A binder for this site has to grip a surface made almost entirely of loops, rich in glycine, proline and methionine and short of charge. Salt bridges have little to offer here, so the chemical problem is to cover small nonpolar patches without burying the exposed backbone unpaired. The target is a sulfocyanin-like C-terminal domain-containing protein from Deinococcales.

Target sequence: MKKILFVAGLLMLGQASAATYVSNDAATKTATITVNAGEGSDNGGLNFNGADHGKKGFTIPAGWTVKMVFKNVGMMPHSAVVTKGATLPSSITEKDAAFAKAYTSKLAGGIAGGSKAETVVFKVGKAGTYNLVCGVPGHGLGGQYVGFMVSGTAKTASFK

Starting binder, a 64-residue helical minibinder: MTKPEKAFVKHMVKNMGYTEKQAKEQVKDHPKFWKKMAEFQEANGGKLPKKPAEVYKAFREYMR

This is the structural model for those sequences.
Amino acid sequence: MKKILFVAGLLMLGQASAATYVSNDAATKTATITVNAGEGSDNGGLNFNGADHGKKGFTIPAGWTVKMVFKNVGMMPHSAVVTKGATLPSSITEKDAAFAKAYTSKLAGGIAGGSKAETVVFKVGKAGTYNLVCGVPGHGLGGQYVGFMVSGTAKTASFK
Amino acid sequence: MTKPEKAFVKHMVKNMGYTEKQAKEQVKDHPKFWKKMAEFQEANGGKLPKKPAEVYKAFREYMR
Repeated sequence: MKKILFVAGLLMLGQASAATYVSNDAATKTATITVNAGEGSDNGGLNFNGADHGKKGFTIPAGWTVKMVFKNVGMMPHSAVVTKGATLPSSITEKDAAFAKAYTSKLAGGIAGGSKAETVVFKVGKAGTYNLVCGVPGHGLGGQYVGFMVSGTAKTASFK
Repeated sequence: MTKPEKAFVKHMVKNMGYTEKQAKEQVKDHPKFWKKMAEFQEANGGKLPKKPAEVYKAFREYMR
């Protein structure tokens, strides 16, 4: 009787792999990050990986390469760009990117829901606090952003 | 653009941070999605929340 409850608890832990948004390769200093735009209904679908308003964020070791696997899993058009600083402009272009090529193939126009995933490769630069923001007008100001911290001390990338 | 689509473009520019050019590009690039948004606005008597997240939350419920 006492052992039955322990077995049931272990079965509930088996689903953790579906929530992984970061894969590290320390030998190549590369983080593969998953960015699912519109994952679930939180914030009306204006989210990344179910997070909004900077409630969660990526941390990337300084000087690493990021492979961003972007997928629009929501209903609305979405995009992603790593922007400088905490200010969220209502209109975002490639010039607002903090790092060269740190954006999806479309920004303001957005990528349609259900489109094939995009892999965007860029090198992060200087340590600092940035945001990963949807470039579709109104989405960033509507809370579609997560943190993007470039850390001089972190040894691995994470999403928390 | 249809008359309902033109009305939603006006809403996007006034309330949702779009320029007119950006709003027209959205309709061109995502015609099925924005056709449904325009129908939703019309069904709601042209009265939608100003906050984008609230608009999209209501629209998701409309589409169910």

Every structure and outcome here is computed rather than measured, each effect coming from a comparison of predicted interfaces. Each round mutates the best design so far, called the reference, and mutations always refer to the binder.

## Round 1: Q26H

Q26, in the binder's helix 2, hydrogen-bonds to the backbone of target A108 and G109. Set against the reference, Q26H is predicted to bind more weakly. The variant has no reliable pose, but a shorter, stiffer imidazole may fit this loop less well than glutamine. Q26 stays.

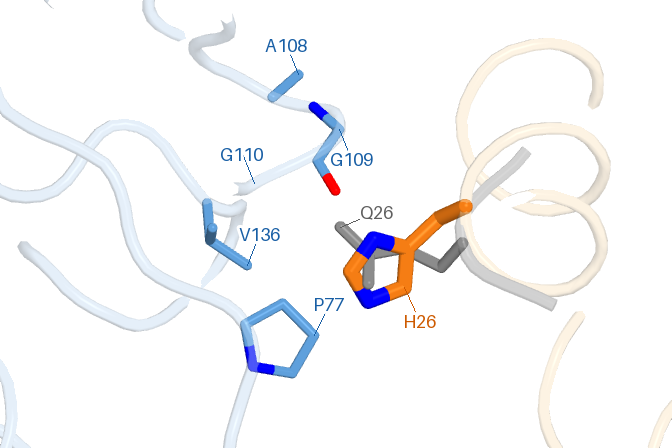
Q26H near target P77, A108 and G109, with the old side chain gray, the new one orange and target residues blue. In every panel, a dashed line is a polar contact in that particular model; only those that persist from model to model count as bonds in the text.

## Round 2: Y18D

Y18, in a binder loop, rests on target P137. The calculations indicate that Y18D disfavors complex formation, and they yield no dependable pose. Aromatic rings stack well on proline, whereas aspartate probably removes that cover and puts a charge beside a nonpolar patch. Y18 is kept.

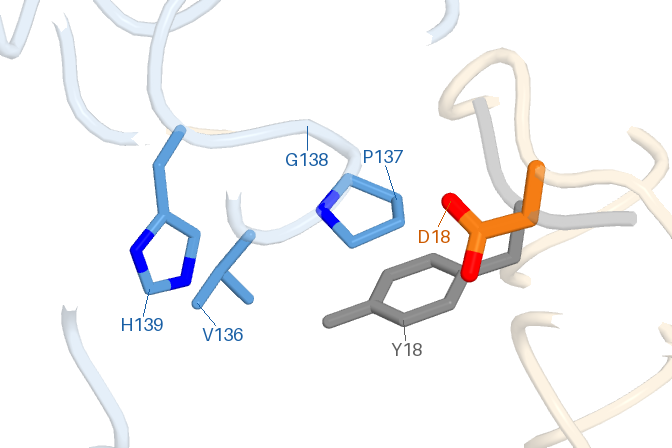
Y18D beside target V136, P137, G138 and H139.

## Round 3: W34Y

W34, in helix 3, only grazes target P77. Once W34Y is introduced, the binder is predicted to become much tighter. Tyrosine also just grazes P77, and binder H30 loses its packing on target I111, so the contacts do not explain the gain. Perhaps the smaller ring lets the binder's helices settle better. W34Y enters the reference.

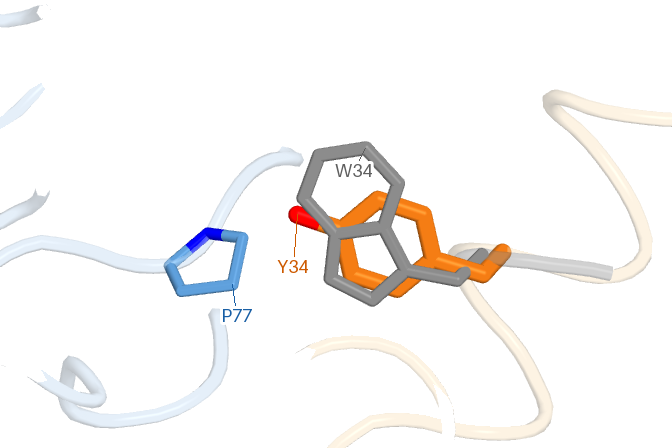
W34Y beside target P77.

## Round 4: M16S, Q22R and Y56W

Loop residue M16 brushes target P137 and G138, Q22 in helix 2 brushes target S91 and P137, and Y56 in helix 4 packs against target L46 and M76. With M16S, Q22R and Y56W together, the modelled grip loosens sharply, and no credible pose remains. The larger indole may crowd position 56, but the lost methionine or the added charge could equally be responsible. All three are discarded.

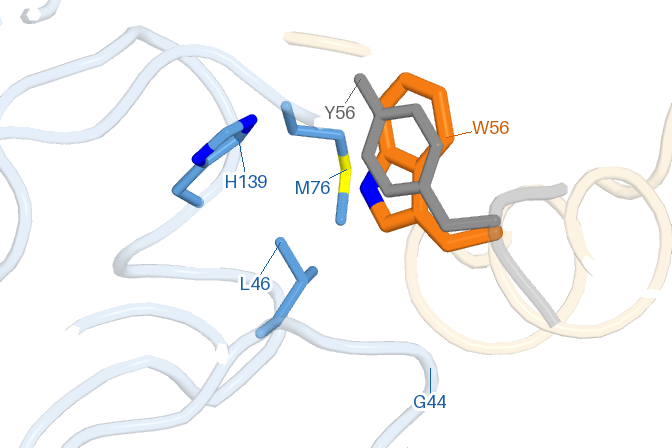
Y56W among target G44, L46, M76 and H139.

## Round 5: Q26M and P52M

Q26 now hydrogen-bonds to the backbone of target G109, while P52, in helix 4, lightly touches target L46 and G138. The variant carrying Q26M and P52M is predicted to associate more readily than the reference.

M26 gives up the hydrogen bond and lies against target P77 and G109, and M52 reaches target L46, G138 and H139. Methionine is nonpolar and flexible, so it plausibly moulds to shallow surfaces in a way that the histidine of round 1 could not. Neither mutation is tested alone, so the gain belongs to the pair, and both are carried forward.

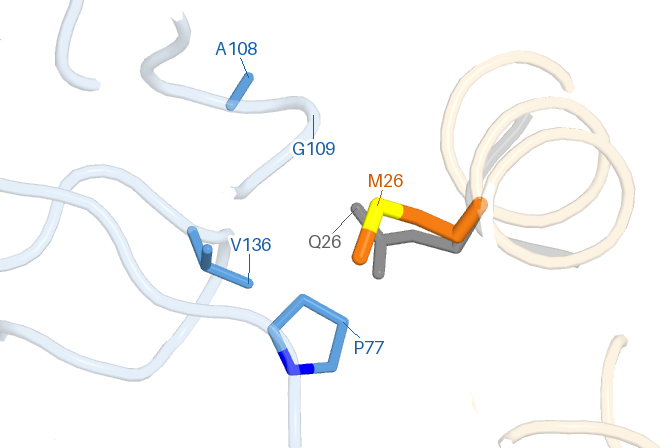
Q26M near target P77, A108, G109 and V136.

## Round 6: H30N

H30, in the loop between helices 2 and 3, packs against target P77 and A112 and hydrogen-bonds to the backbone of target G109. In the model, the H30N variant seems to bind far less strongly than the reference.

N30 keeps those contacts and adds hydrogen bonds to the backbone of target G110 and A112. However, binder M26 leaves target P77 and G109 for P137, which binder Y18 and Q22 also engage more closely, and M52 loses target G138. The likely lesson is that extra hydrogen bonds need not pay for disturbed packing nearby. H30 stays.

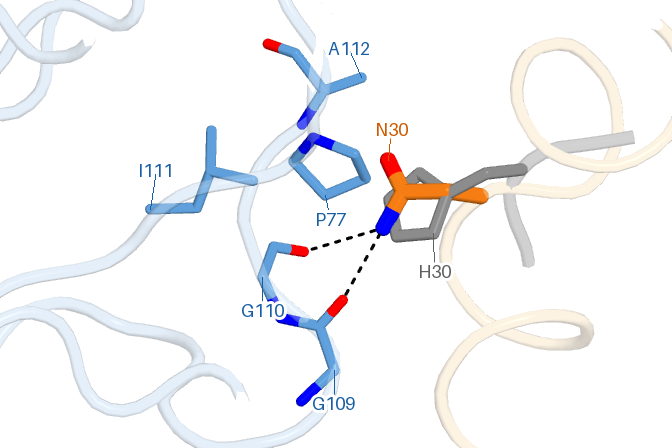
H30N beside target P77 and the loop from G109 to A112.

## Round 7: H30N and R60F

H30N is now paired with R60F. H30 holds target P77, G109 and A112, and R60, in helix 4, lies against target S41 and M75. Compared with the reference, predicted binding is far weaker, with no trustworthy pose. H30N is costly by itself, so this round says little about R60F. Neither is kept.

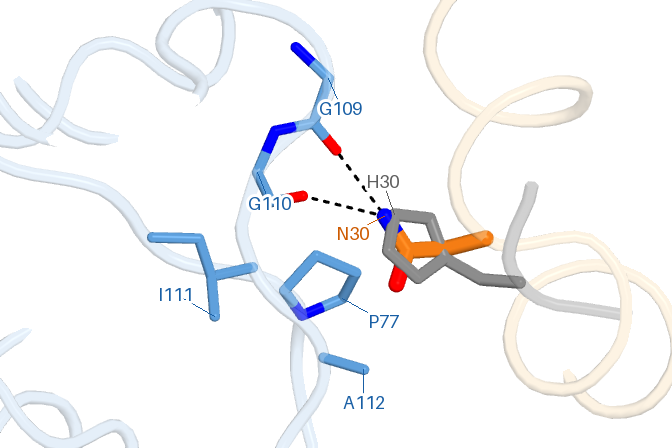
H30N, one of the two mutations, near target P77, G109 and A112.

## Round 8: R60F

Here R60F alone replaces the arginine lying on target S41 and M75. By calculation, the mutation disfavors complex formation. F60 packs on the same residues, so the list of contacts offers no explanation. Arginine may suit this mixed surface because its aliphatic stem can cover methionine while its charged tip stays in water. R60 remains.

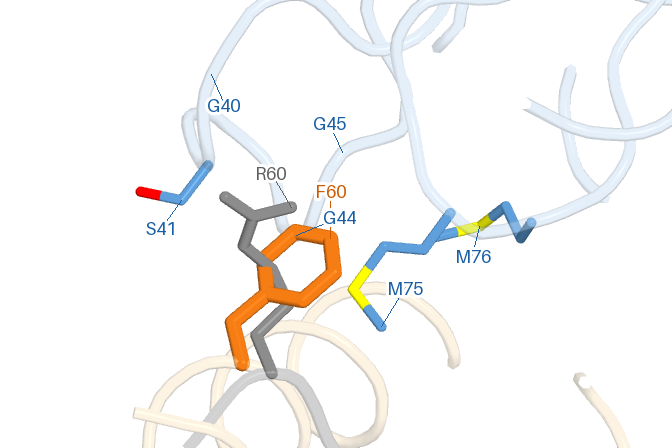
R60F near target S41, G44, M75 and M76.

## Round 9: H11K, H30N and R60F

H11, in helix 1, has no lasting contact with the target, while H30 sits on target P77, G109 and A112, and R60 on target S41 and M75. With H11K, H30N and R60F in place, the binder is expected to be much weaker.

K11 makes no lasting contact either. N30 bonds to the backbone of target G109 and G110 but leaves A112, and F60 trades target S41 for M76. Binder M26 again slips from target P77 to P137, and M52 loses target L46 and H139. New contacts from binder Y18 and D29 apparently do not compensate. The reference is unchanged.

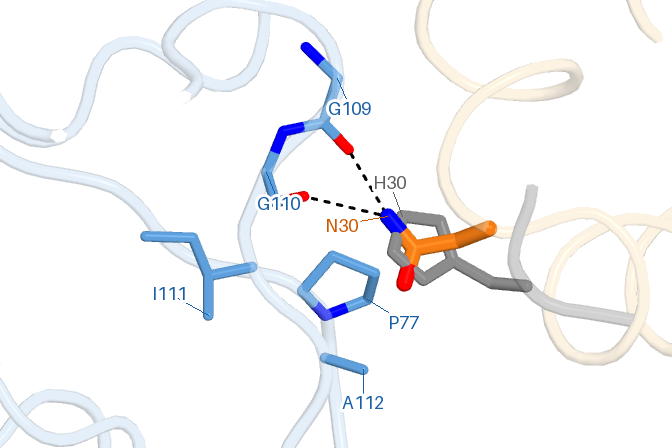
H30N, one of the three mutations, near target P77, G109, G110 and A112.

## Round 10: V27Y

V27, in helix 2, makes no persistent contact with the target. The predicted grip of the V27Y variant loosens greatly. Y27 also stays off the target, but its neighbor M26 loses target P77 and G109, even as binder Y18 bonds to the backbone of target P137 and Y34 packs on target P77. The bulky ring probably shifts the helix that presents M26. V27 is retained.

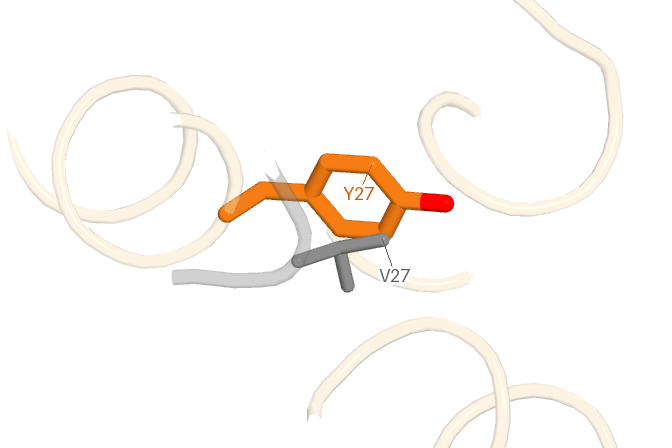
V27Y, with no target residue close enough to be drawn.

## Round 11: Y34R

Y34 makes only glancing contact with target P77. The Y34R variant is computed to associate far less readily than the reference, and it has no convincing pose. Taken with round 3, this suggests that the position prefers a medium-sized aromatic ring to either a larger ring or a flexible, charged chain. Y34 stays.

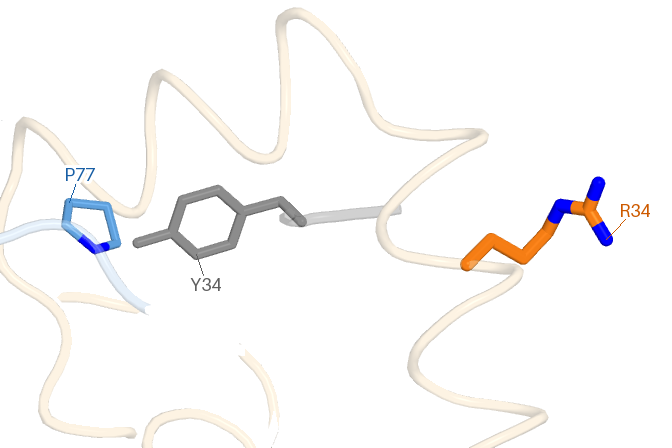
Y34R near target P77, with the variant laid onto the earlier design's pose.

## Round 12: F33D, N44M and K57Q

F33, in helix 3, covers target M75, M76 and P77. N44, in the same helix, has no steady target contact, and K57, in helix 4, skims target G44. With F33D, N44M and K57Q, the variant appears in the model to bind more strongly than the reference.

D33 only brushes target M75, P77 and A112, M44 stays off the target, and Q57 skims target S41 and G44. Meanwhile binder Y34 and M37 settle on target M76, and Q22 packs on target P137. Removing the phenyl ring may let its neighbors take over the nonpolar patch, although no single mutation can claim the gain. All three join the reference.

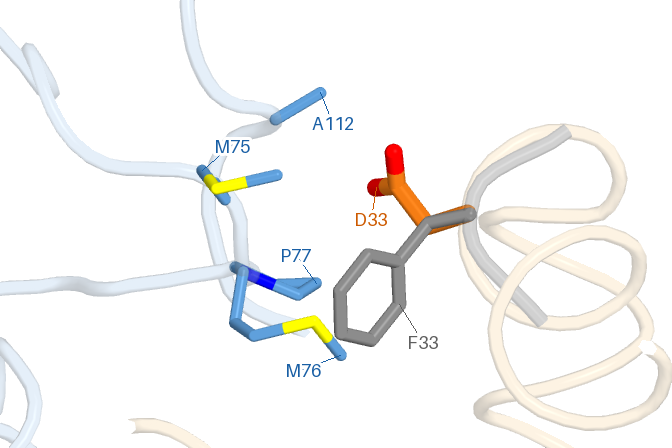
F33D beside target M75, M76, P77 and A112.

## Round 13: H11K

H11K is now tried alone, at a helix 1 position with no steady target contact. Against the new reference, predicted binding is far weaker, and no reliable pose emerges. Direct contacts cannot account for this, though histidine may help to support the binder's own fold. H11 is kept.

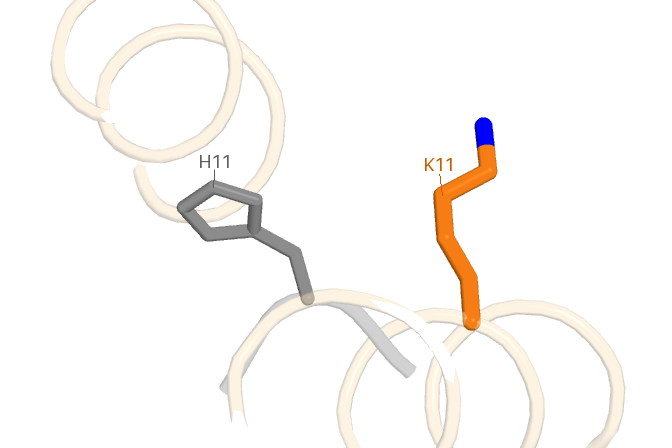
H11K, with the variant laid onto the earlier design's pose and no target residue close enough to be drawn.

## Round 14: H30N and D33F

H30 still holds target P77, G109 and A112, while D33 brushes target M75, P77 and A112. The calculations show H30N with D33F strongly disfavoring complex formation.

F33 covers target M75, M76 and P77 again, and binder Y34 loses M76. N30 bonds to the backbone of target G109, G110 and A112, while binder M26 leaves target P77 and G109 for P137. The echo of round 6 suggests that H30N contributes to the loss. Both mutations are dropped.

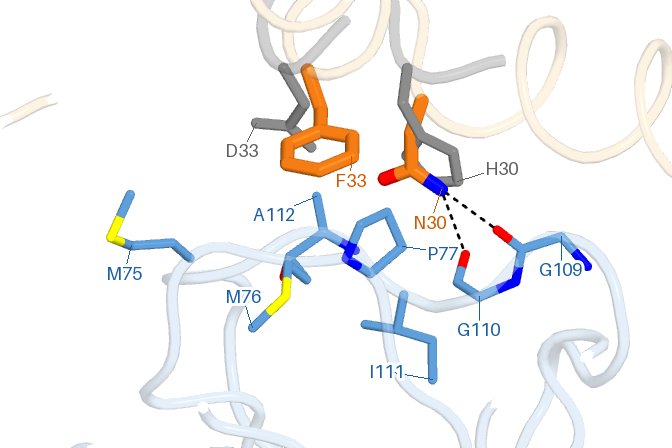
H30N and D33F near target M75, M76, P77, G109 and A112.

## Round 15: H30N and R60F

This pair returns on the current reference, where H30 meets target P77, G109 and A112, and R60 meets target S41 and M75. Once both mutations are introduced, the binder is predicted to be much weaker, again without a dependable pose. The changes from round 12 apparently do not make the pair tolerable, and the reference stands.

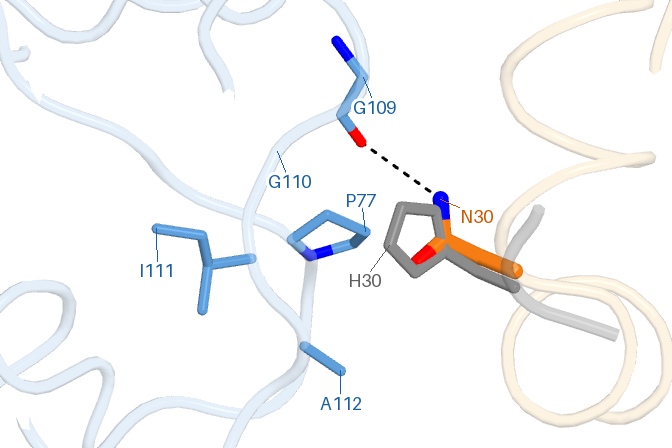
H30N, one of the two mutations, beside target P77 and G109 to A112.

## Round 16: H30N, D33F and R60F

Together these replace the histidine on target P77, G109 and A112, the aspartate brushing target M75, P77 and A112, and the arginine on target S41 and M75. The computed grip loosens severely, and the variant finds no credible pose. The causes cannot be separated, but every variant containing H30N has suffered a large predicted loss. None is kept.

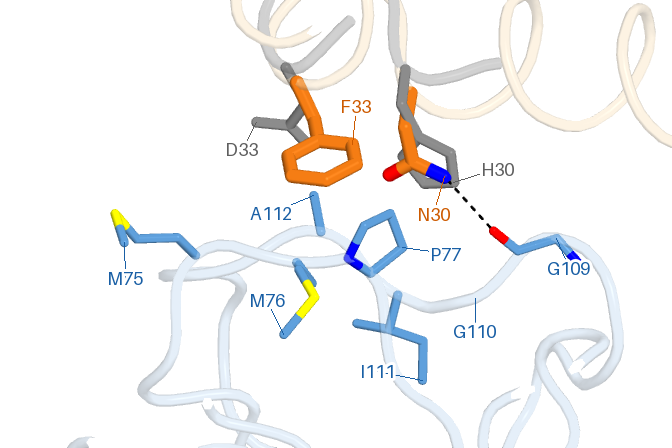
H30N and D33F, two of the three mutations, near target M75, P77, G109 and A112.

## Round 17: D33F and R60F

D33 lightly touches target M75, P77 and A112, and R60 rests on target S41 and M75. The variant with D33F and R60F is predicted to associate less readily than the reference.

F33 regains target M75, M76 and P77, F60 keeps target S41 and M75, and binder Q57 engages target G44. Yet binder Y34 and M37 lose target M76, and Y56 loses its hydrogen bond to target H139. F33 seems to compete with its neighbors for M76, but R60F alone is also unfavorable, so the cost of D33F remains uncertain. Neither is adopted.

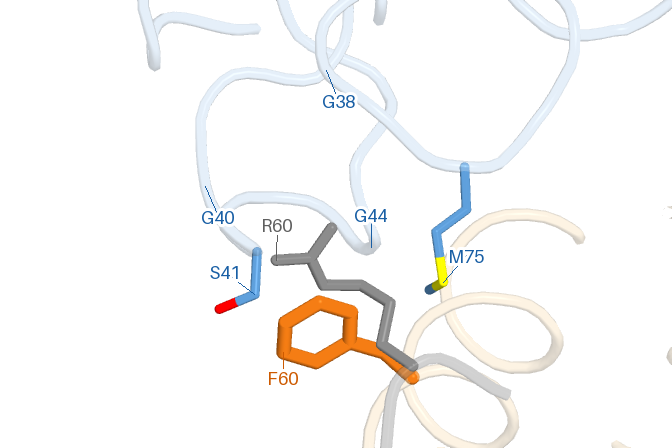
R60F near target G40, S41, G44 and M75.

## What this target wants

The best design is the one from round 12, carrying Q26M, F33D, W34Y, N44M, P52M and K57Q. Its interface is modelled with confidence, and its predicted binding is far stronger than that of the starting binder.

Final sequence: MTKPEKAFVKHMVKNMGYTEKQAKEMVKDHPKDYKKMAEFQEAMGGKLPKKMAEVYQAFREYMR

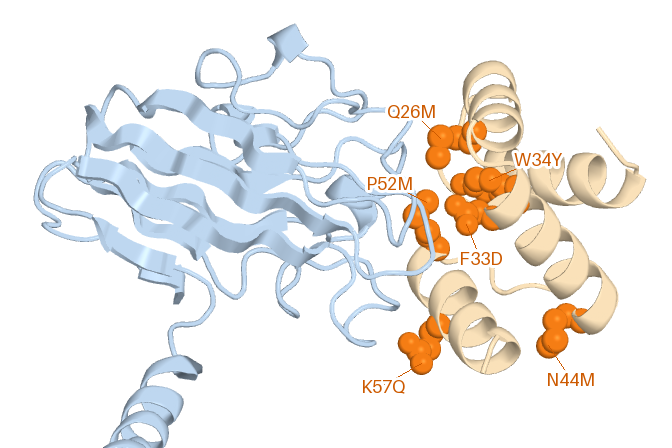
The whole final complex, with the target pale blue, the binder pale orange and the side chains that differ from the start as orange spheres.

The predictions favor well-fitted nonpolar cover for the target's methionines and prolines. Binder Y34, M37, Y56 and F59 surround target M76, while F59, R60 and M63 cover target M75. Binder Y18 and Q22 rest on target P137. Flexible methionines are favored as a pair, M26 on target P77 and G109, and M52 on target L46, G138 and H139. Binder H30 and Y56 each combine ring packing with a hydrogen bond, to the backbone of target G109 and to target H139 respectively.

In single substitutions, the predictions prefer histidine to asparagine at binder position 30, tyrosine to tryptophan or arginine at 34, and arginine to phenylalanine at 60. Aspartate at 33 is supported only together with M44 and Q57. They argue against aspartate at 18 and histidine at 26, and against lysine at 11 or tyrosine at 27, even though those last positions lie off the interface. Above all, they disfavor gaining backbone hydrogen bonds at the expense of the packing around target P77.